The target is a winged helix-turn-helix domain-containing protein from Parvibaculum sp.

Target sequence: MRQEERYWDHILAVLIVRGGTAPAGDVIAAVARRAGLTAADMRPTNADGRPKYKCHIEAAKQYLRHSGLVVSSGRGTWSITSKGKSSYPLSGKRHIAIKRSGNAHWY

Starting nanobody, numbered sequentially along the chain: EVQLVESGGGLVQPGGSLRLSCVGSGRSLSDYTPGWYRQAPGQEPEFLARILGGDVTIYADSVKGRFTISRDLAKSTVYLQMDYLKPEDTAVYYCNAIPLDGFRDAWGQGTQVTVSS

This is the structural model for those sequences.
């Protein structure tokens, strides 16, 4: 799984549970918590001093925006689209396949 | 984590109605955003409905106007009322809950719905 891919479903889930729209900073903080990032994970910075983990989450959001799943709905806010809501979870096949492999009820 | 158990599936004739139930245990469903999915044999899972924050509901176009999602927080239960059922609605129906805070969605085991003459 690519680094940015780990954040796709977390971004969508956070926007869903927050009613469809939230400030970008709040989304990034919640995604970091959902992904289980520790203080050590959040400490590294790029040469310009910006935290790498935030840049990775922003890159993941740009992928979702390019795919039509998320938009910027004003200064500093991210919104999930109708396509995003119905596409969540993007890794749903993988999760359902894992459950089907471990539990016959889901075959 | 919450454990989800679906019930209410069965065999129904076209044009009939069913109400599915999803009971959550272990944790309160008020800490989750509940939804419904279905999967027919050989097909990809399909989103149906979800309750968002603020009790806003959303529906897939394929079921809008026929299906209604609701919940009873006191009973820790989420419902899917299905009206005007068609053979194309035949599938295993799954309850899902996205935690407001936390890592993993909860999924039920599924309940079979069969719409046939």

Every structure and every effect on binding described here is a computed prediction, not a measurement.

## Trial 1: position 52

What does Leu52Gln do in the binder's CDR2? Predicted binding is much stronger, and the variant becomes the incumbent, the best design so far. Leucine rests against the target's Ile16. Glutamine keeps that contact and also reaches the target's Gly19, hydrogen-bonding to its backbone. The binder's Trp107 loses contact with the target's Trp106, but a polar tip that can pair with exposed backbone seems to matter more.

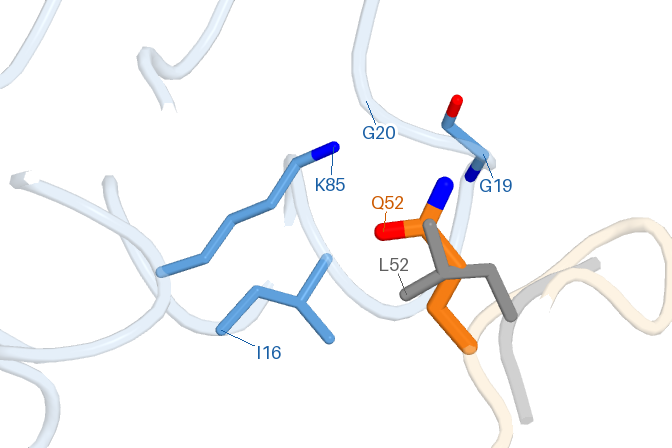
Leu52Gln beside the target's Ile16, Gly19 and Lys85, with the old side chain in gray, the new one in orange and target residues in blue. Here and below, any dashes link polar atoms that lie close in one sampled model; the text counts only contacts that most of the models share.

## Trial 2: position 53

What happens next door with Gly53Ser? Predicted binding is weaker, so the incumbent stays. Gly53 forms a backbone-to-backbone hydrogen bond with the target's Ile16, whereas serine only grazes target residues 17 to 19. The binder's Gln52 picks up a bond to the Ile16 backbone but gives up its earlier contacts with Ile16 and Gly19. Even a small side chain may disturb so close an approach between backbones.

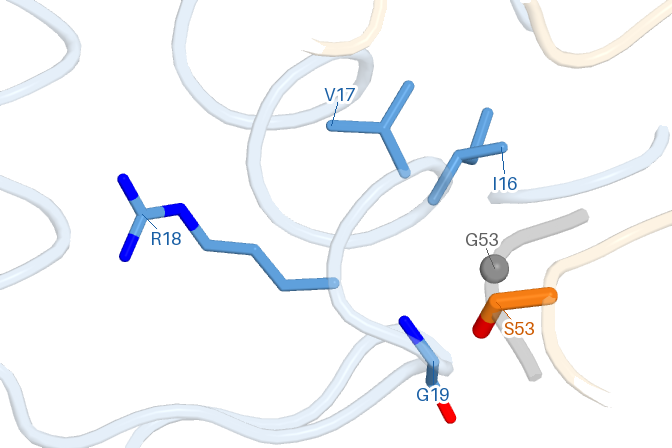
Gly53Ser with the target's Ile16, Val17, Arg18 and Gly19.

## Trial 3: position 52

How does Gln52Tyr fare? It makes predicted binding much weaker and is dropped. The variant has no reliable placement on the target, so its contacts cannot be read. A rigid ring is plausibly a poor substitute for the flexible amide that reaches the target's Gly19.

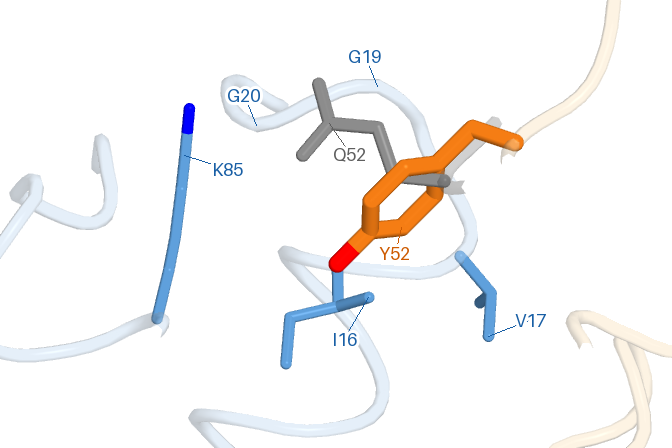
Gln52Tyr laid onto the earlier design's pose, near the target's Ile16, Gly19 and Lys85.

## Trial 4: positions 98 and 99

What comes of pairing Ile98Phe with Pro99Gln in CDR3? Predicted binding is much weaker, and neither is kept. In the incumbent, Ile98 nestles against the target's Ile16, Val17 and Tyr88, while Pro99 brushes Val17 and Arg34. The variant's position is too uncertain to interpret. Phenylalanine could crowd the hydrophobic patch, or losing proline could loosen the loop.

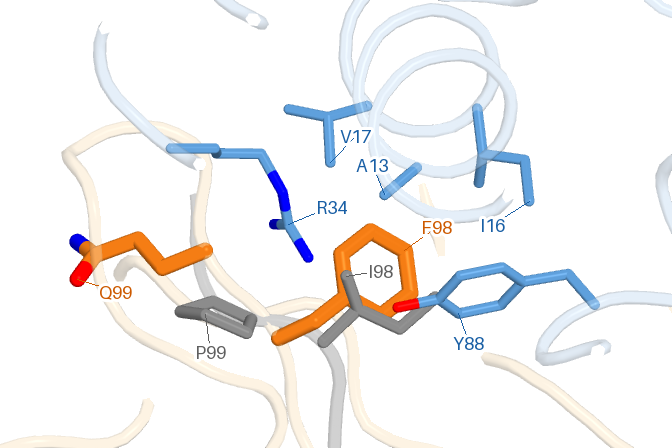
Ile98Phe and Pro99Gln with the target's Ala13, Ile16, Val17, Arg34 and Tyr88.

## Trial 5: positions 52 and 100

What if Gln52Leu is combined with Leu100Asn? The pair gives weaker predicted binding and is set aside. Leu52 still meets the target's Ile16 but cannot hydrogen-bond to Gly19, and Asn100 makes only slight contact with the target's Val17, where leucine sat firmly. The binder moves, and Gly53 loses its backbone bond. The result agrees with trial 1 on glutamine's value, though asparagine's share is unknown.

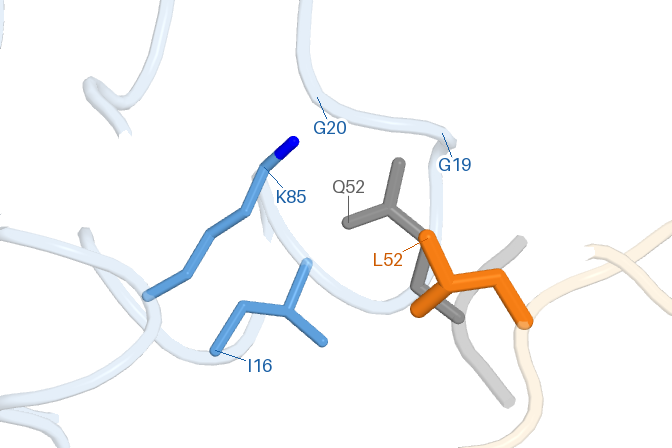
Gln52Leu near the target's Ile16, Gly19, Gly20 and Lys85.

## Trial 6: positions 100 and 101

How do Leu100Val and Asp101Phe affect the design? Predicted binding is stronger, and both CDR3 substitutions enter the incumbent. Valine has less contact with the target's Val17 than leucine did. Asp101's salt bridge to the target's Arg33 disappears, and phenylalanine finds no lasting partner. These contacts do not explain the gain, but they suggest the salt bridge is dispensable.

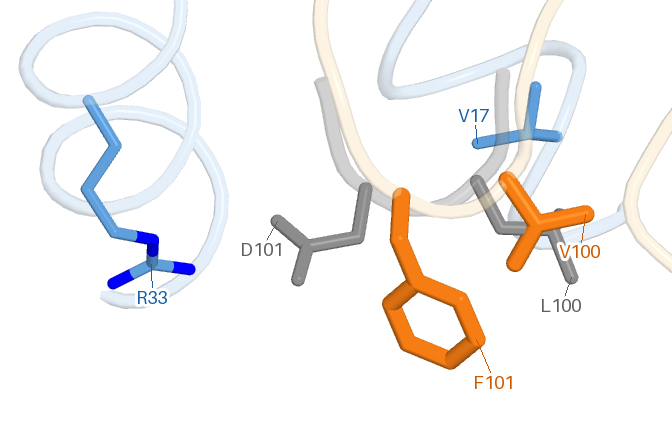
Leu100Val and Asp101Phe with the target's Val17 and Arg33.

## Trial 7: positions 53 and 103

What follows from Gly53Phe together with Phe103Leu? Predicted binding becomes much weaker, leaving the incumbent in place. Before the change, Gly53 bonds to the backbone of the target's Ile16, and Phe103 lies against the target's Arg34 while hydrogen-bonding to it through its own backbone. Afterward, no dependable arrangement emerges. Bulk at 53 is suspect given trial 2, but losing the ring at 103 could also contribute.

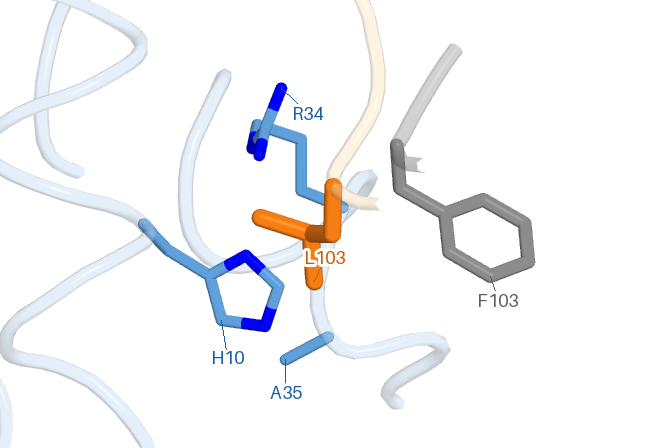
Phe103Leu laid onto the earlier design's pose, beside the target's His10, Arg34 and Ala35.

## Trial 8: positions 98 and 103

What is the effect of Ile98Val with Phe103Asp? This variant is rejected, with much weaker predicted binding. The shorter valine touches the target's Ala13, Val17 and Tyr88 but no longer reaches Ile16. Asp103 stays against the target's Arg34, yet loses the backbone hydrogen bond and forms no salt bridge. An opposite charge is thus no guarantee of pairing with arginine, although either substitution could account for the decline.

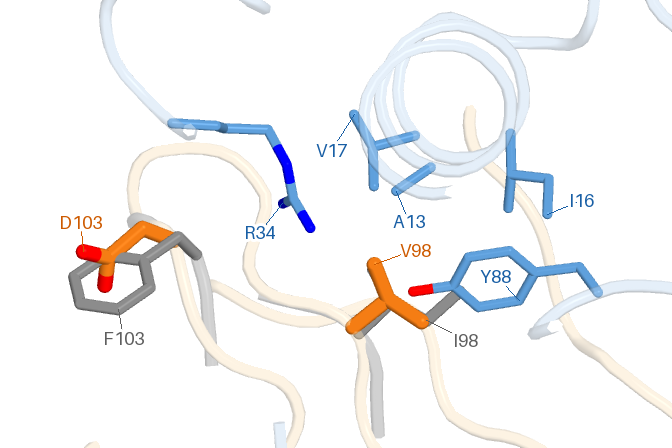
Ile98Val and Phe103Asp among the target's Ala13, Ile16, Val17, Arg34 and Tyr88.

## Trial 9: positions 103 and 104

Where do Phe103Ile and Arg104Glu lead? They lead to much weaker predicted binding and are discarded. The variant cannot be placed with confidence. The binder's Arg104 had no consistent target contact, so suspicion falls on Phe103, whose flat ring may suit the target's Arg34 better than a branched chain does. The charge reversal at 104 could still matter.

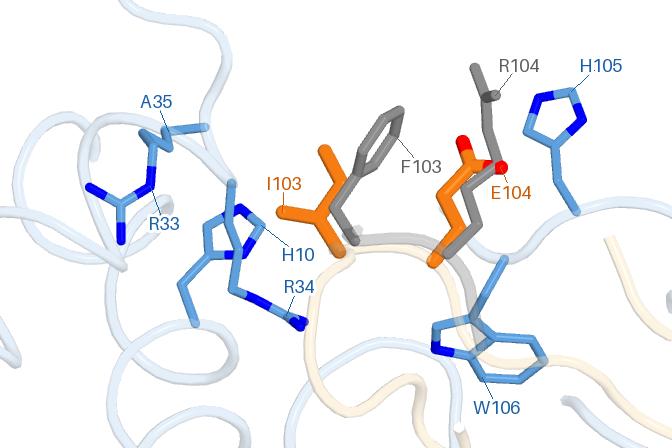
Phe103Ile and Arg104Glu laid onto the earlier design's pose, near the target's His10, Arg33, Arg34 and Trp106.

## Trial 10: position 53

What does Gly53Ser do now that the incumbent carries Val100 and Phe101? Predicted binding is again weaker, and glycine stays. Serine hydrogen-bonds to the backbone of the target's Gly19, replacing glycine's bond to Ile16. The binder's Gln52 switches the other way, from Gly19 to the Ile16 backbone, and its Thr33 loses contact with the target's Val17. Trading partners apparently fails to match the fit that glycine allows.

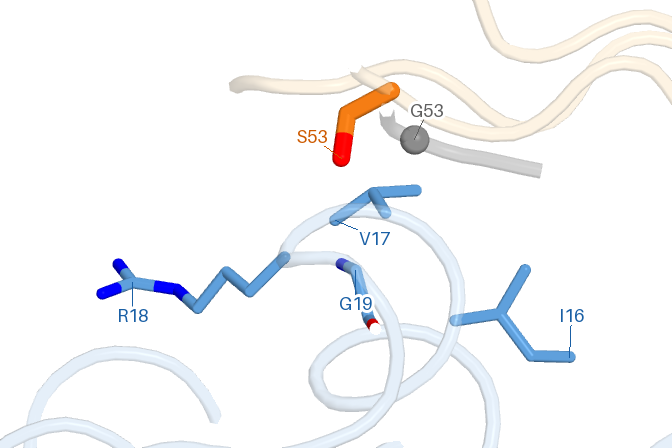
Gly53Ser alongside the target's Ile16, Val17, Arg18 and Gly19.

## Trial 11: positions 33 and 58

What results from Thr33Ser in CDR1 and Ile58Phe in CDR2? Together they yield stronger predicted binding, and both are carried forward. Serine only skims the target's Ile16 and Val17, where threonine leaned on Val17. Phenylalanine extends isoleucine's contact with the target's Lys85 to Ser82, one helical turn away. The binder resettles, and Gln52 leaves Gly19, now hydrogen-bonding to Lys85. Broader coverage of the helix is a plausible benefit, but neither substitution is tested alone.

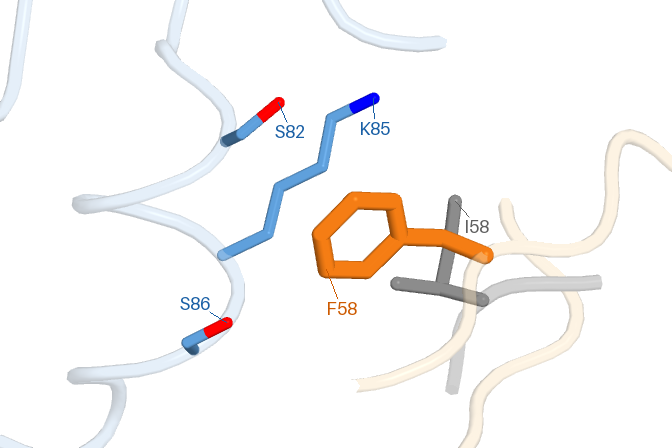
Ile58Phe with the target's Ser82, Lys85 and Ser86.

## Trial 12: positions 52 and 99

How does the incumbent respond to Gln52Trp and Pro99Gln? Predicted binding is much weaker, so both are dropped. Tryptophan lies against the target's Ile16 and Lys85 without glutamine's hydrogen bond, and Gln99 lacks even proline's light contacts. The binder is displaced, losing the backbone bonds from Gly53 to Ile16 and from Gly102 and Phe103 to the target's Arg34. A new salt bridge between the binder's Asp105 and Arg34 does not appear to compensate.

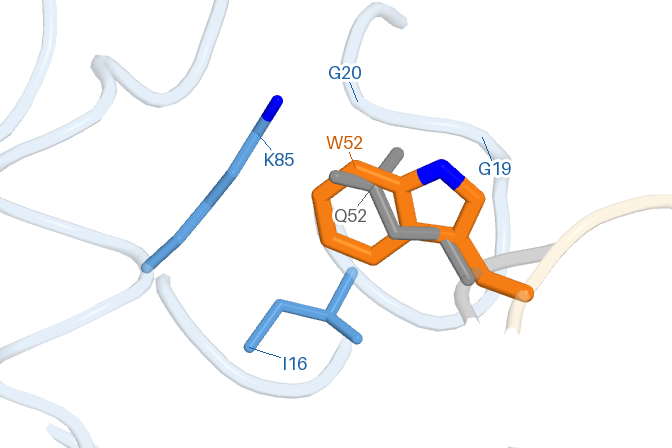
Gln52Trp beside the target's Ile16, Gly19, Gly20 and Lys85.

## Trial 13: positions 33 and 58

What about Ser33Gly combined with Phe58Ala? Much weaker predicted binding results, and the incumbent stands. Gly33 loses serine's faint contacts with the target's Ile16 and Val17. Ala58 hardly reaches the target's Lys85 and leaves Ser82 uncovered. The missing ring is the more visible loss, though glycine might also make CDR1 too flexible.

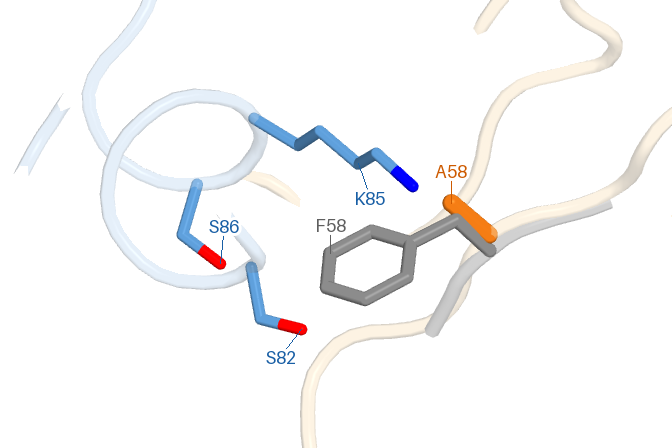
Phe58Ala with the target's Ser82, Lys85 and Ser86.

## Trial 14: positions 58 and 100

What happens when Phe58Ile accompanies Val100Asp? Predicted binding turns much weaker, and neither is adopted. Isoleucine holds the target's Lys85 but not Ser82, while aspartate, like valine, just grazes the target's Val17. The binder's Gln52 regains contact with Gly19, but Gly102 and Phe103 lose their backbone bonds to the target's Arg34. A charge beside hydrophobic Val17 may unsettle CDR3, and the smaller side chain at 58 may add to the cost.

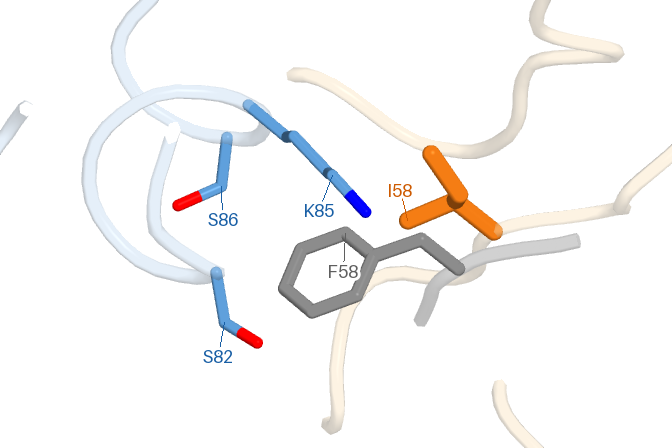
Phe58Ile next to the target's Ser82, Lys85 and Ser86.

## Trial 15: position 105

What does Asp105Ser change in CDR3? With serine, predicted binding is weaker, so aspartate remains. Both residues hydrogen-bond to the target's Tyr88, but only aspartate also fits snugly against it. Keeping the bond is apparently not enough, and aspartate's greater size or its charge probably helps.

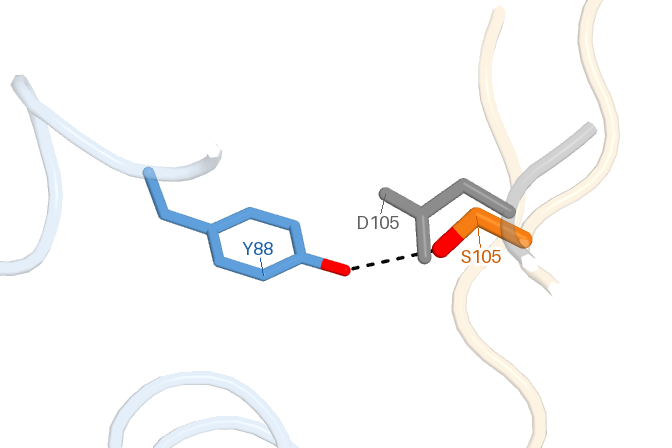
Asp105Ser with the target's Tyr88.

## Trial 16: position 52

How does Gln52Tyr behave alongside Ser33 and Phe58? Once more predicted binding is much weaker, and glutamine is retained. Tyrosine contacts the target's Ile16 and Tyr88 but lacks the hydrogen bond to Lys85. The binder changes position, breaking Gly53's backbone bond and separating its framework Tyr94 from the target's Ile96. As with tryptophan, a large ring seems to fit here only by disturbing other contacts.

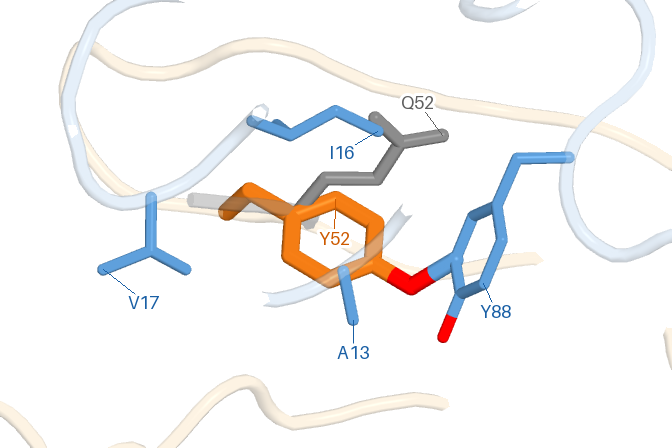
Gln52Tyr with the old binder laid onto the new pose, near the target's Ala13, Ile16, Val17 and Tyr88.

## What the predictions favor

The best design overall comes from trial 11 and carries Thr33Ser, Leu52Gln, Ile58Phe, Leu100Val and Asp101Phe. Its predicted binding is much stronger than the starting nanobody's, and its interface is modelled with confidence.

Final sequence: EVQLVESGGGLVQPGGSLRLSCVGSGRSLSDYSPGWYRQAPGQEPEFLARIQGGDVTFYADSVKGRFTISRDLAKSTVYLQMDYLKPEDTAVYYCNAIPVFGFRDAWGQGTQVTVSS

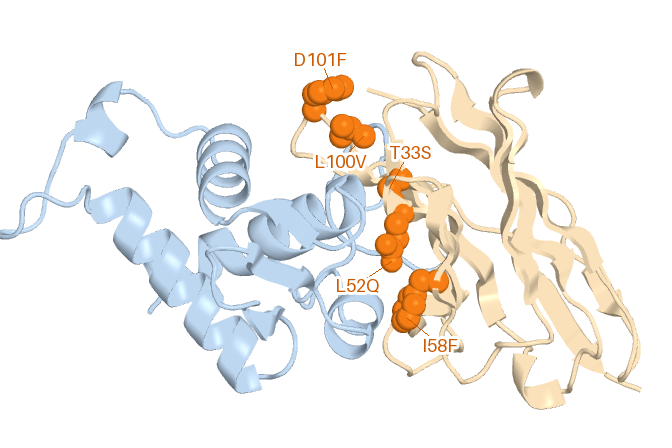
The whole final complex, with the target in pale blue, the binder in pale orange and the side chains that differ from the start as orange spheres.

So what does this target want from a binder? The clearest predicted preferences come from single substitutions. Around the target's Ile16, they are a slim, polar glutamine at binder position 52, able to bond to Gly19 or Lys85, and glycine at 53, which lets the backbones meet. At 105, aspartate is favored over serine against the target's Tyr88.

Paired substitutions suggest, less firmly, isoleucine at 98 for the target's hydrophobic Ala13, Ile16, Val17 and Tyr88, and phenylalanine at 58 across Ser82 and Lys85. They also support keeping Pro99 and Phe103, with the backbone of binder residues 102 and 103 bonded to the target's Arg34. The binder's framework aromatics, never varied, complete the interface: Tyr37 meets the target's Tyr88 and Pro89, Phe47 meets Ser86, Tyr94 meets Ile96, and Trp107 meets Pro89, His95 and Ile96.

The predictions argue against large rings at 52 and side chains at 53 and, more tentatively, against shrinking 58, resizing 98 or placing aspartate at 100 or 103. They favor a close fit that preserves the backbone hydrogen bonds to Ile16 and Arg34, and the best design achieves it without a salt bridge.